The target is a DUF1353 domain-containing protein from a marine sediment metagenome.

Target sequence: MKYRLLKGYKYELLRFVKVATGLPHAFKIDTQYIVLHDGVLLVRKHYAWDGASGIFTVDTKTFMRGSLVHDCLYQLIREGYLPREIYRRYADKILREICLQDGMNRFRAWYVYKAVRMFGKKSSMPRKNPRGRIVEI

Starting binder: QERFYFKSPKEGAAAFKNDPGQKRLYELLKNGREDEADKLFDELVEEYSEYFGGDKNKAAASIFYRLEAVDEAEEEAEQ

Here is the predicted structure of the unmutated complex.
Amino acid sequence: MKYRLLKGYKYELLRFVKVATGLPHAFKIDTQYIVLHDGVLLVRKHYAWDGASGIFTVDTKTFMRGSLVHDCLYQLIREGYLPREIYRRYADKILREICLQDGMNRFRAWYVYKAVRMFGKKSSMPRKNPRGRIVEI
Amino acid sequence: QERFYFKSPKEGAAAFKNDPGQKRLYELLKNGREDEADKLFDELVEEYSEYFGGDKNKAAASIFYRLEAVDEAEEEAEQ
């Protein structure tokens, strides 16, 4: 995974990311930066996301890929492509699973998961300034 | 507020481990006893919510900040 630090958004993806999610194949979604086809999530380069903003003070290499996927799925929920109640929990579980795969210790993976379960509902609701918008000038 | 202000993760971890309930939560998590930790967490949130005017989200946030401080302090100690 390749990314850079951004002002205001924290990070920008420099190389696409492709993750099998296990989401139903009936979801066929194609947005500016986020594609979901046949249960596979593809995130295009230049997608911007906040990482651990709002809940935690430290982003780590073990959190970054999981946080990207989590932010993408939450954005699809906010934009109305995925039902919130079922797929918010699914996104939270995928976050923990990816973090563990990337070497996050189980202590941190536990409280990261508990925190997004408890506080993530508001972040999955519609808002006036959705993510994934990048303007090339 | 000020109760979460620490000069270092080590000082934050010490404050966390002096709380009997949070100390127990830490021990359960470090030993991989996550089902017991889940139950204790819910009990601690309920108990601590009275400190936050019944606000369970603030009670949970106070626990998460302290857990993060412990994790950071232990990573520093291992270097």

All structures and binding outcomes here are computed predictions, not laboratory measurements.

## Step 1: E34->Q/V70->R/D71->N

With E34->Q/V70->R/D71->N, the complex is predicted to form far less readily. In the starting binder, E34 makes salt bridges with target R96 and R106, D71 makes one with target R108, and V70 grazes target F107. The edits remove two negative charges and add a positive one opposite an arginine-rich surface. That is a plausible cause, but there is no reliable pose to inspect and no single edit can be blamed. The starting design remains the running best.

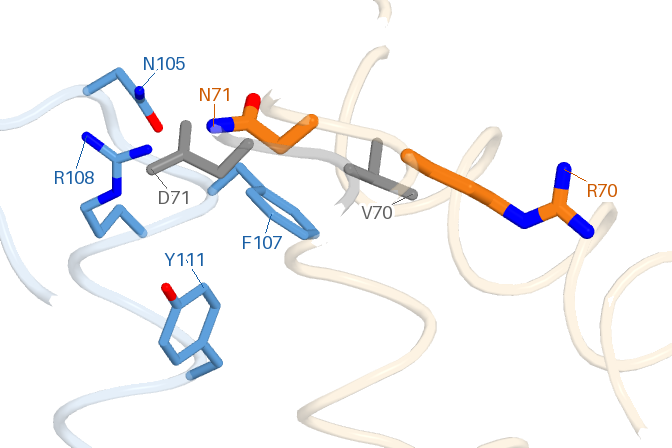
D71->N and V70->R near target N105, F107, R108 and Y111, with old side chains in gray, new ones in orange and target residues in blue. Throughout, dashed lines are the polar contacts of just the one model drawn; some don't hold up in repeat predictions, and the text doesn't count them.

## Step 2: D71->Q

D71->Q likely diminishes binding sharply. On helix 4, the aspartate pairs with target R108 and hydrogen-bonds to N105 and Y111. Glutamine, longer and neutral, keeps only the packing against F107. The position seems to need a charged group at just the right reach, and the edit is dropped.

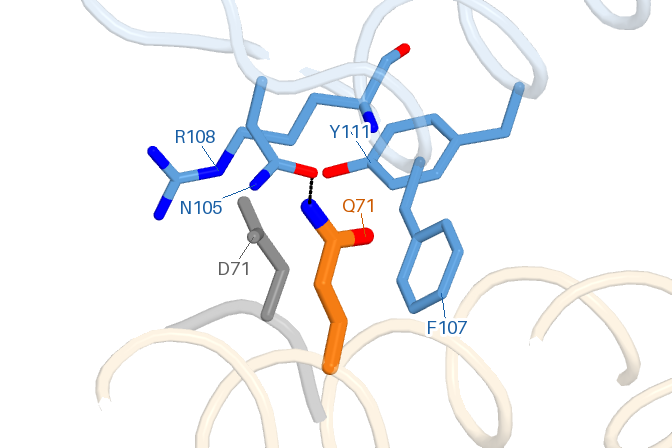
D71->Q with target N105, F107, R108 and Y111.

## Step 3: E34->R

E34->R is likely a major setback for binding and is not kept. This helix 3 glutamate lies against target W110 while pairing with R96 and R106. No dependable pose emerges with arginine in its place, presumably because attraction to those two arginines has become repulsion.

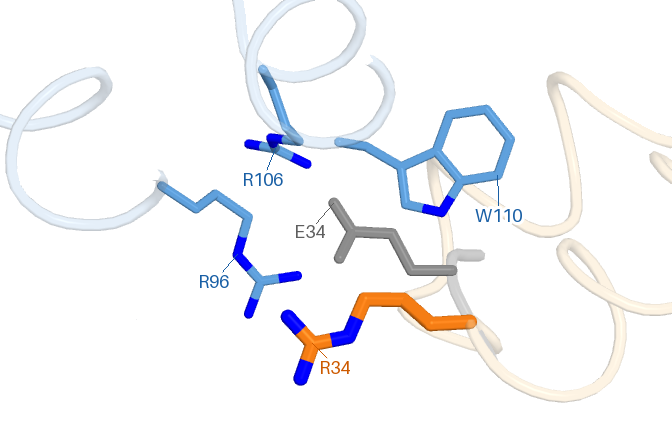
E34->R with target R96, R106 and W110.

## Step 4: A37->L

If the binder undergoes A37->L, its complex is expected to form much less readily. Leucine packs on target W110, as alanine does, but binder E34 loses its salt bridge to R106, Y26 leaves F107 and E68 leaves Y111. The extra bulk on helix 3 may be wedging the surfaces apart, so alanine stays.

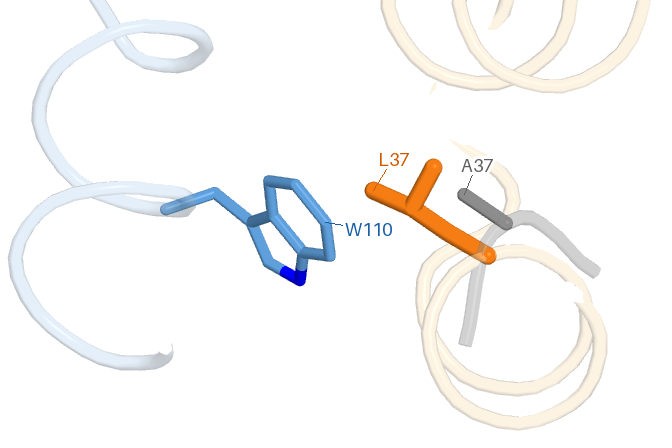
A37->L beside target W110.

## Step 5: D42->L

The prediction for D42->L is weaker binding, and the edit is set aside. The helix 3 aspartate only brushes target K114, and leucine finds no stable partner. Binder A37 also slips off W110, and D71 loses its hydrogen bond to Y111. A negative charge near the lysine may help even without a salt bridge.

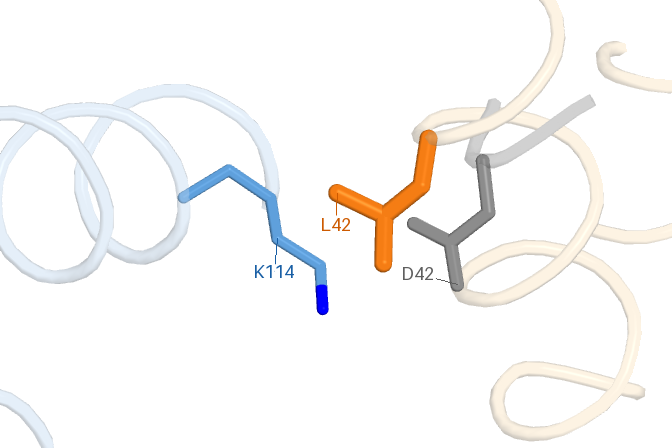
D42->L near target K114.

## Step 6: F41->K

F41->K is likely a severe setback for binding. From helix 3, the phenylalanine ring packs against target W110, K114 and M118. Lysine gives up that broad nonpolar face and brings a positive charge toward K114, which could explain why the complex cannot be modelled with confidence. F41 is retained.

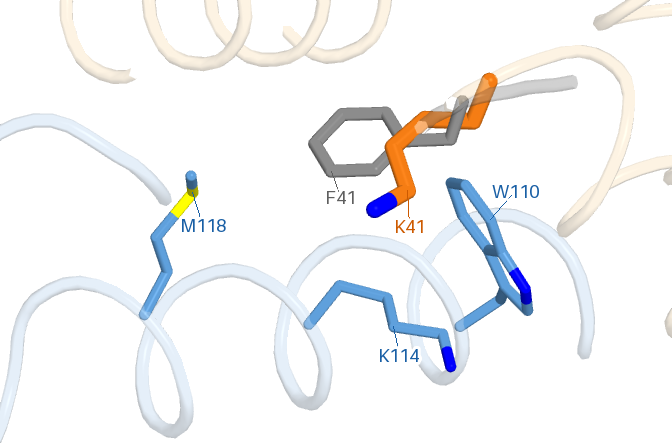
F41->K with target W110, K114 and M118.

## Step 7: A37->F/A61->R/L67->F

With A37->F/A61->R/L67->F, the complex is predicted to form far less readily. Binder A37 rests on target W110, L67 on F107 and Y111, and A61 just reaches F119. All three replacements are larger, and no trustworthy pose results. Crowding at position 37 would agree with step 4, though the other edits may contribute. None is kept.

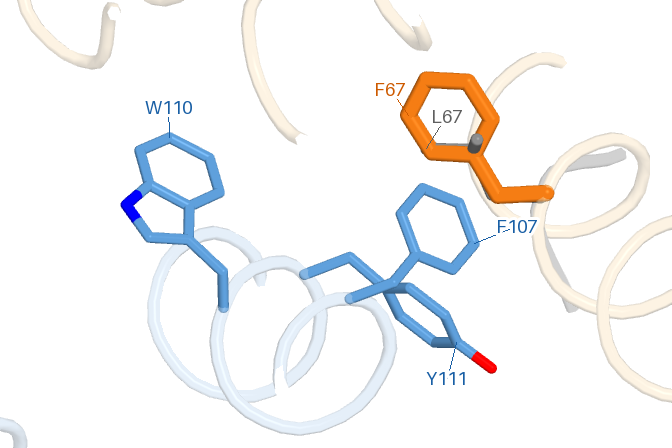
L67->F with target F107, W110 and Y111.

## Step 8: K30->N/L67->I/E68->G

K30->N/L67->I/E68->G likely diminishes binding greatly. On helix 2, position 30 trades a glancing contact with target F107 for a backbone hydrogen bond to R106. I67 packs on F107 and Y111, as leucine does. Glycine at 68 loses the hydrogen bonds to T57, hardly reaches F56 and Y111, and may loosen helix 4.

The wider interface shifts too: binder F16 and L25 gain packing, while the E34 salt bridge to R106 and the D71 hydrogen bond to N105 disappear. The cause cannot be assigned to one edit, and the set is discarded.

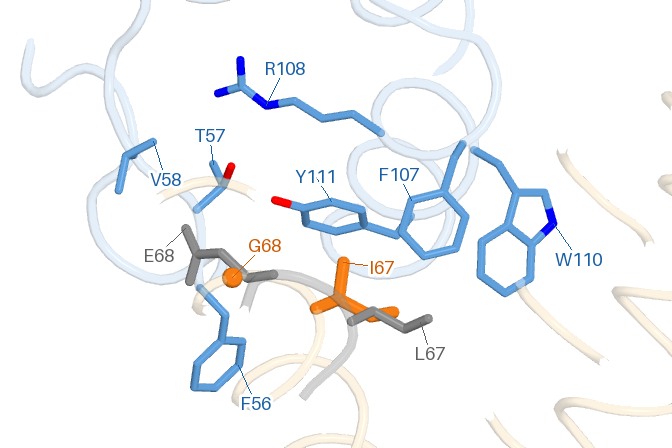
E68->G and L67->I with target F56, T57, V58, F107, R108, W110 and Y111.

## Step 9: F41->V

F41->V is likely a large setback for binding, so phenylalanine stays. Valine is nonpolar but probably too short to span target W110, K114 and M118, and the pose is again uncertain. Together with step 6, this suggests that position 41 needs both size and hydrophobicity.

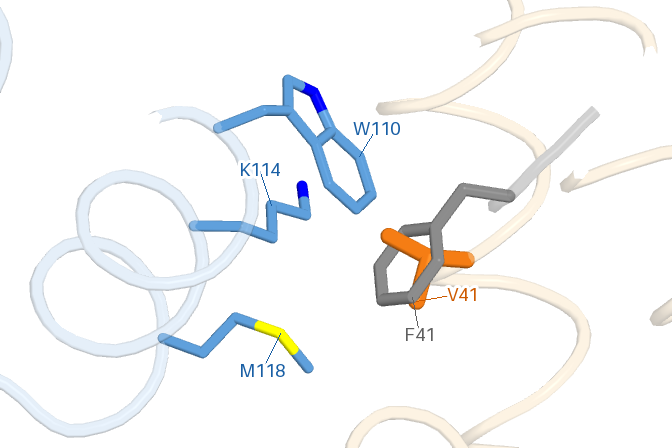
F41->V with target W110, K114 and M118.

## Step 10: L29->I/A61->M/D71->W

After L29->I/A61->M/D71->W, the complex is expected to form much less readily. L29, on helix 2, packs against target F107 and W110, while A61 sits at the edge of F119. Tryptophan at 71 cannot pair with R108, making it the natural suspect after step 2. Without a reliable pose that remains an inference, and the starting design is still the running best.

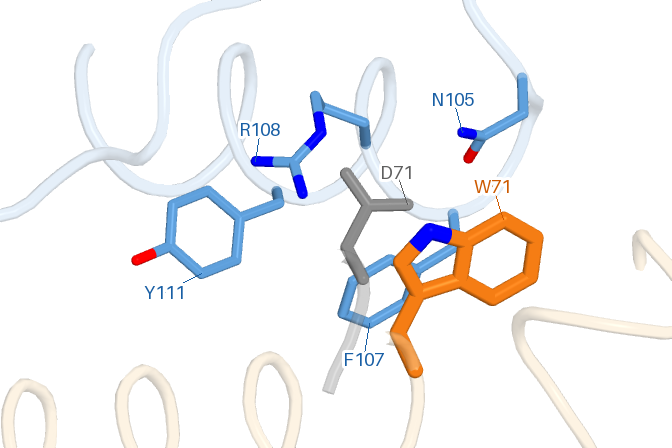
D71->W with target N105, F107, R108 and Y111.

## Step 11: E68->K

E68->K likely enhances binding. The helix 4 glutamate hydrogen-bonds to the side chain and backbone of target T57, and packs on F56 and Y111. Lysine keeps the aromatic packing but loses the hydrogen bonds, and binder F64 comes away from Y111.

These contacts do not explain the gain. A positive charge may better suit a target loop that carries D59, although no salt bridge appears. The edit joins the running best.

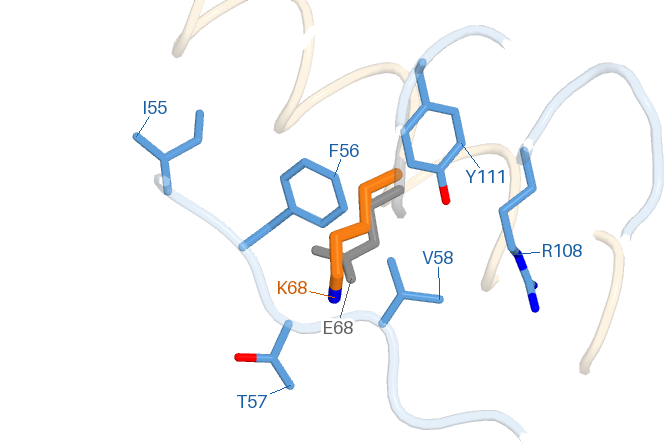
E68->K with target I55, F56, T57, V58, R108 and Y111.

## Step 12: V45->I/A61->M/F64->L

V45->I/A61->M/F64->L is likely an improvement in binding. On helix 3, isoleucine reaches target M118, where valine has no steady contact. On helix 4, M61 packs on F56 and F119, whereas alanine only grazes F119. L64 keeps K114 and A115, releases F119 and picks up Y111.

The smaller residue at 64 may leave room for methionine to cover F119, giving a closer nonpolar fit, but the individual contributions are unknown. All three edits are carried forward with K68.

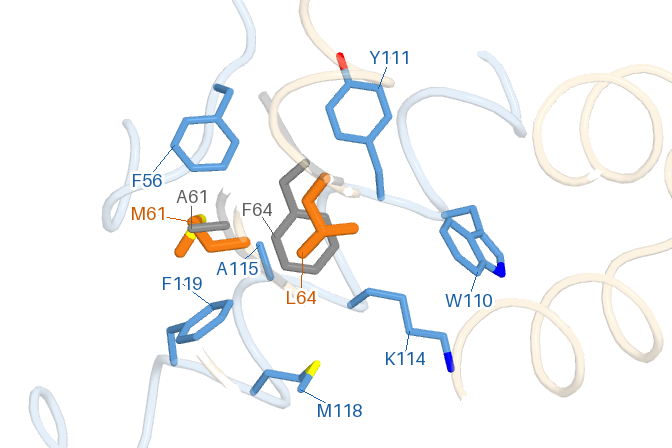
F64->L and A61->M with target F56, W110, Y111, K114, A115, M118 and F119.

## Step 13: S62->A

With S62->A, the complex is predicted to form about as readily. Although position 62 is on helix 4, neither side chain makes lasting contact with the target, which probably explains the indifference. The running best keeps serine.

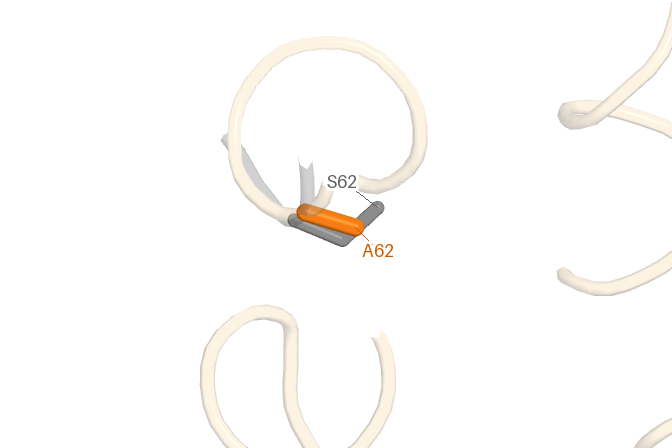
S62->A, with no target residue close enough to draw.

## Step 14: E2->I/S8->T/G53->D

E2->I/S8->T/G53->D likely has little effect on binding. All three positions lie in binder loops and have no steady target contact before or after. The edits are not adopted.

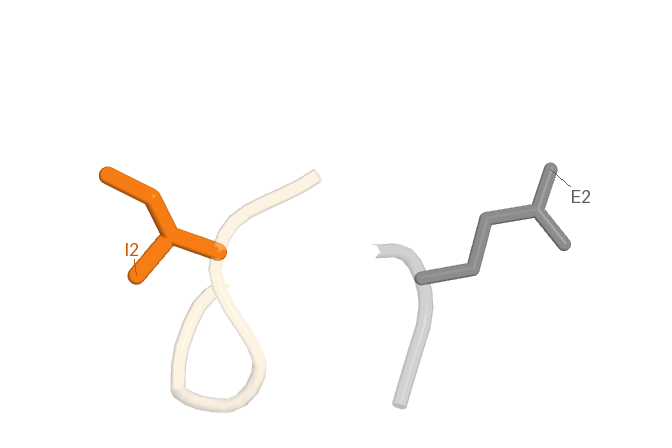
E2->I, with the old binder laid onto the new pose and no target residue close enough to draw.

## Step 15: A37->V/Y65->E/E72->G

A37->V/Y65->E/E72->G is likely a major setback for binding. Valine packs on target W110, which A37 now touches only lightly. Glutamate at 65 still meets F56 but lacks tyrosine's ring, and position 72 has no stable contact either way.

Binder K68 gains a hydrogen bond to the T57 backbone, but K30 leaves F107 and E34 loses R106, the same salt bridge broken in step 4. Bulk at 37, the missing ring and a glycine in helix 4 could each contribute. The running best is unchanged.

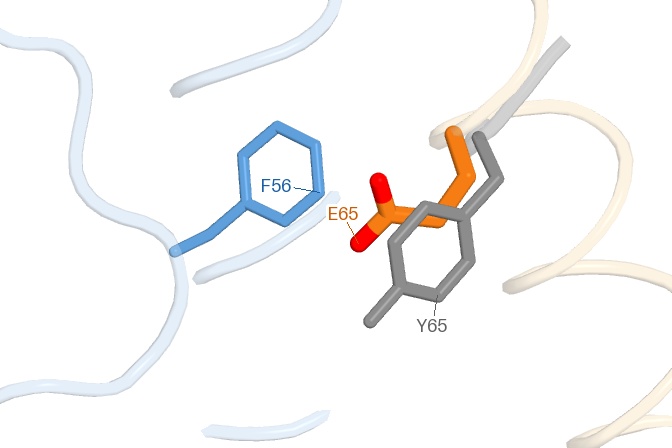
Y65->E beside target F56.

## Step 16: N57->D

If the binder undergoes N57->D, its complex is expected to form about as readily. Both helix 4 side chains pack on target F119, so this contact seems to depend more on their similar shape than on charge. Asparagine stays.

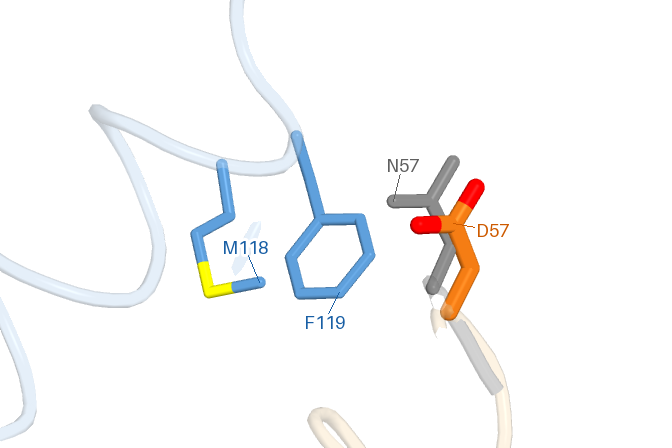
N57->D with target M118 and F119.

## Step 17: A37->I

A37->I likely diminishes binding and is not kept. Isoleucine packs more fully on target W110, and binder G32 gains a backbone hydrogen bond to R106. However, E34 again loses its salt bridge to R106, and I45 comes off M118. As with leucine, a larger side chain here appears to displace more useful contacts along helix 3.

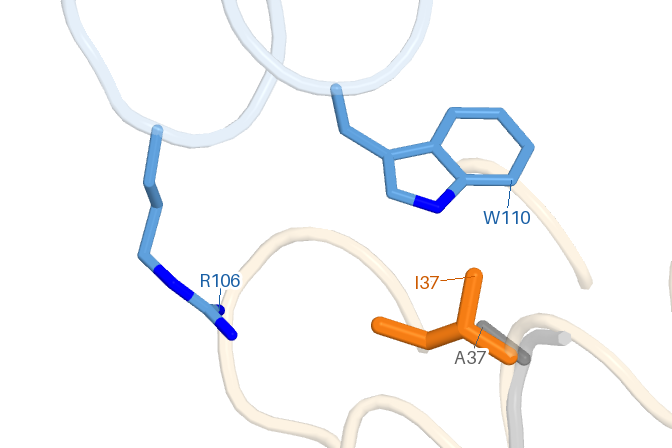
A37->I with target R106 and W110.

## What the target wants

The best design overall carries V45->I/A61->M/F64->L/E68->K. It has a confidently modelled interface and is predicted to bind better than the start.

Final binder: QERFYFKSPKEGAAAFKNDPGQKRLYELLKNGREDEADKLFDELIEEYSEYFGGDKNKAAMSILYRLKAVDEAEEEAEQ

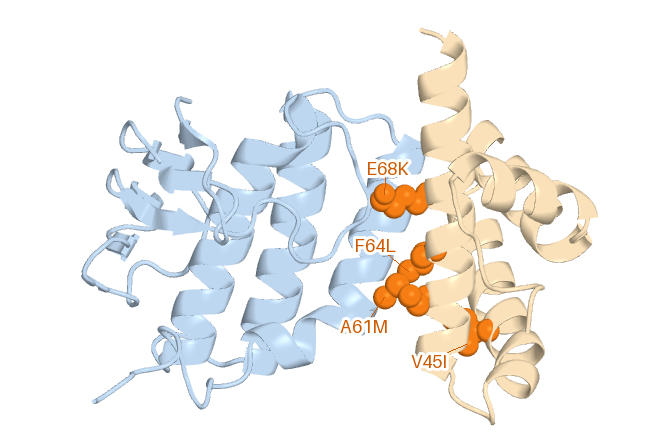
The final complex, with the target in pale blue, the binder in pale orange and side chains that differ from the start as orange spheres.

The predictions favor nonpolar packing along the target helix that runs from F107 to F119, flanked by acidic side chains. Binder E34 pairs with target R96 and R106, D38 with K114, and D71 with R108, while D42 seems useful nearby. Single edits support keeping the acids at 34, 42 and 71. Position 68, facing the target's F56 loop, does better with lysine than glutamate.

In the core, binder position 41 favors a large hydrophobic ring across target W110, K114 and M118. Binder Y26, L29 and L67 cover F107, and the combination of I45, M61 and L64 suits the patch formed by F56, Y111, A115, M118 and F119.

The predictions argue against reversing the charge at 34, neutralizing 71, putting a small or charged residue at 41, or enlarging A37, where closer contact with target W110 repeatedly comes with the loss of the E34 salt bridge to R106.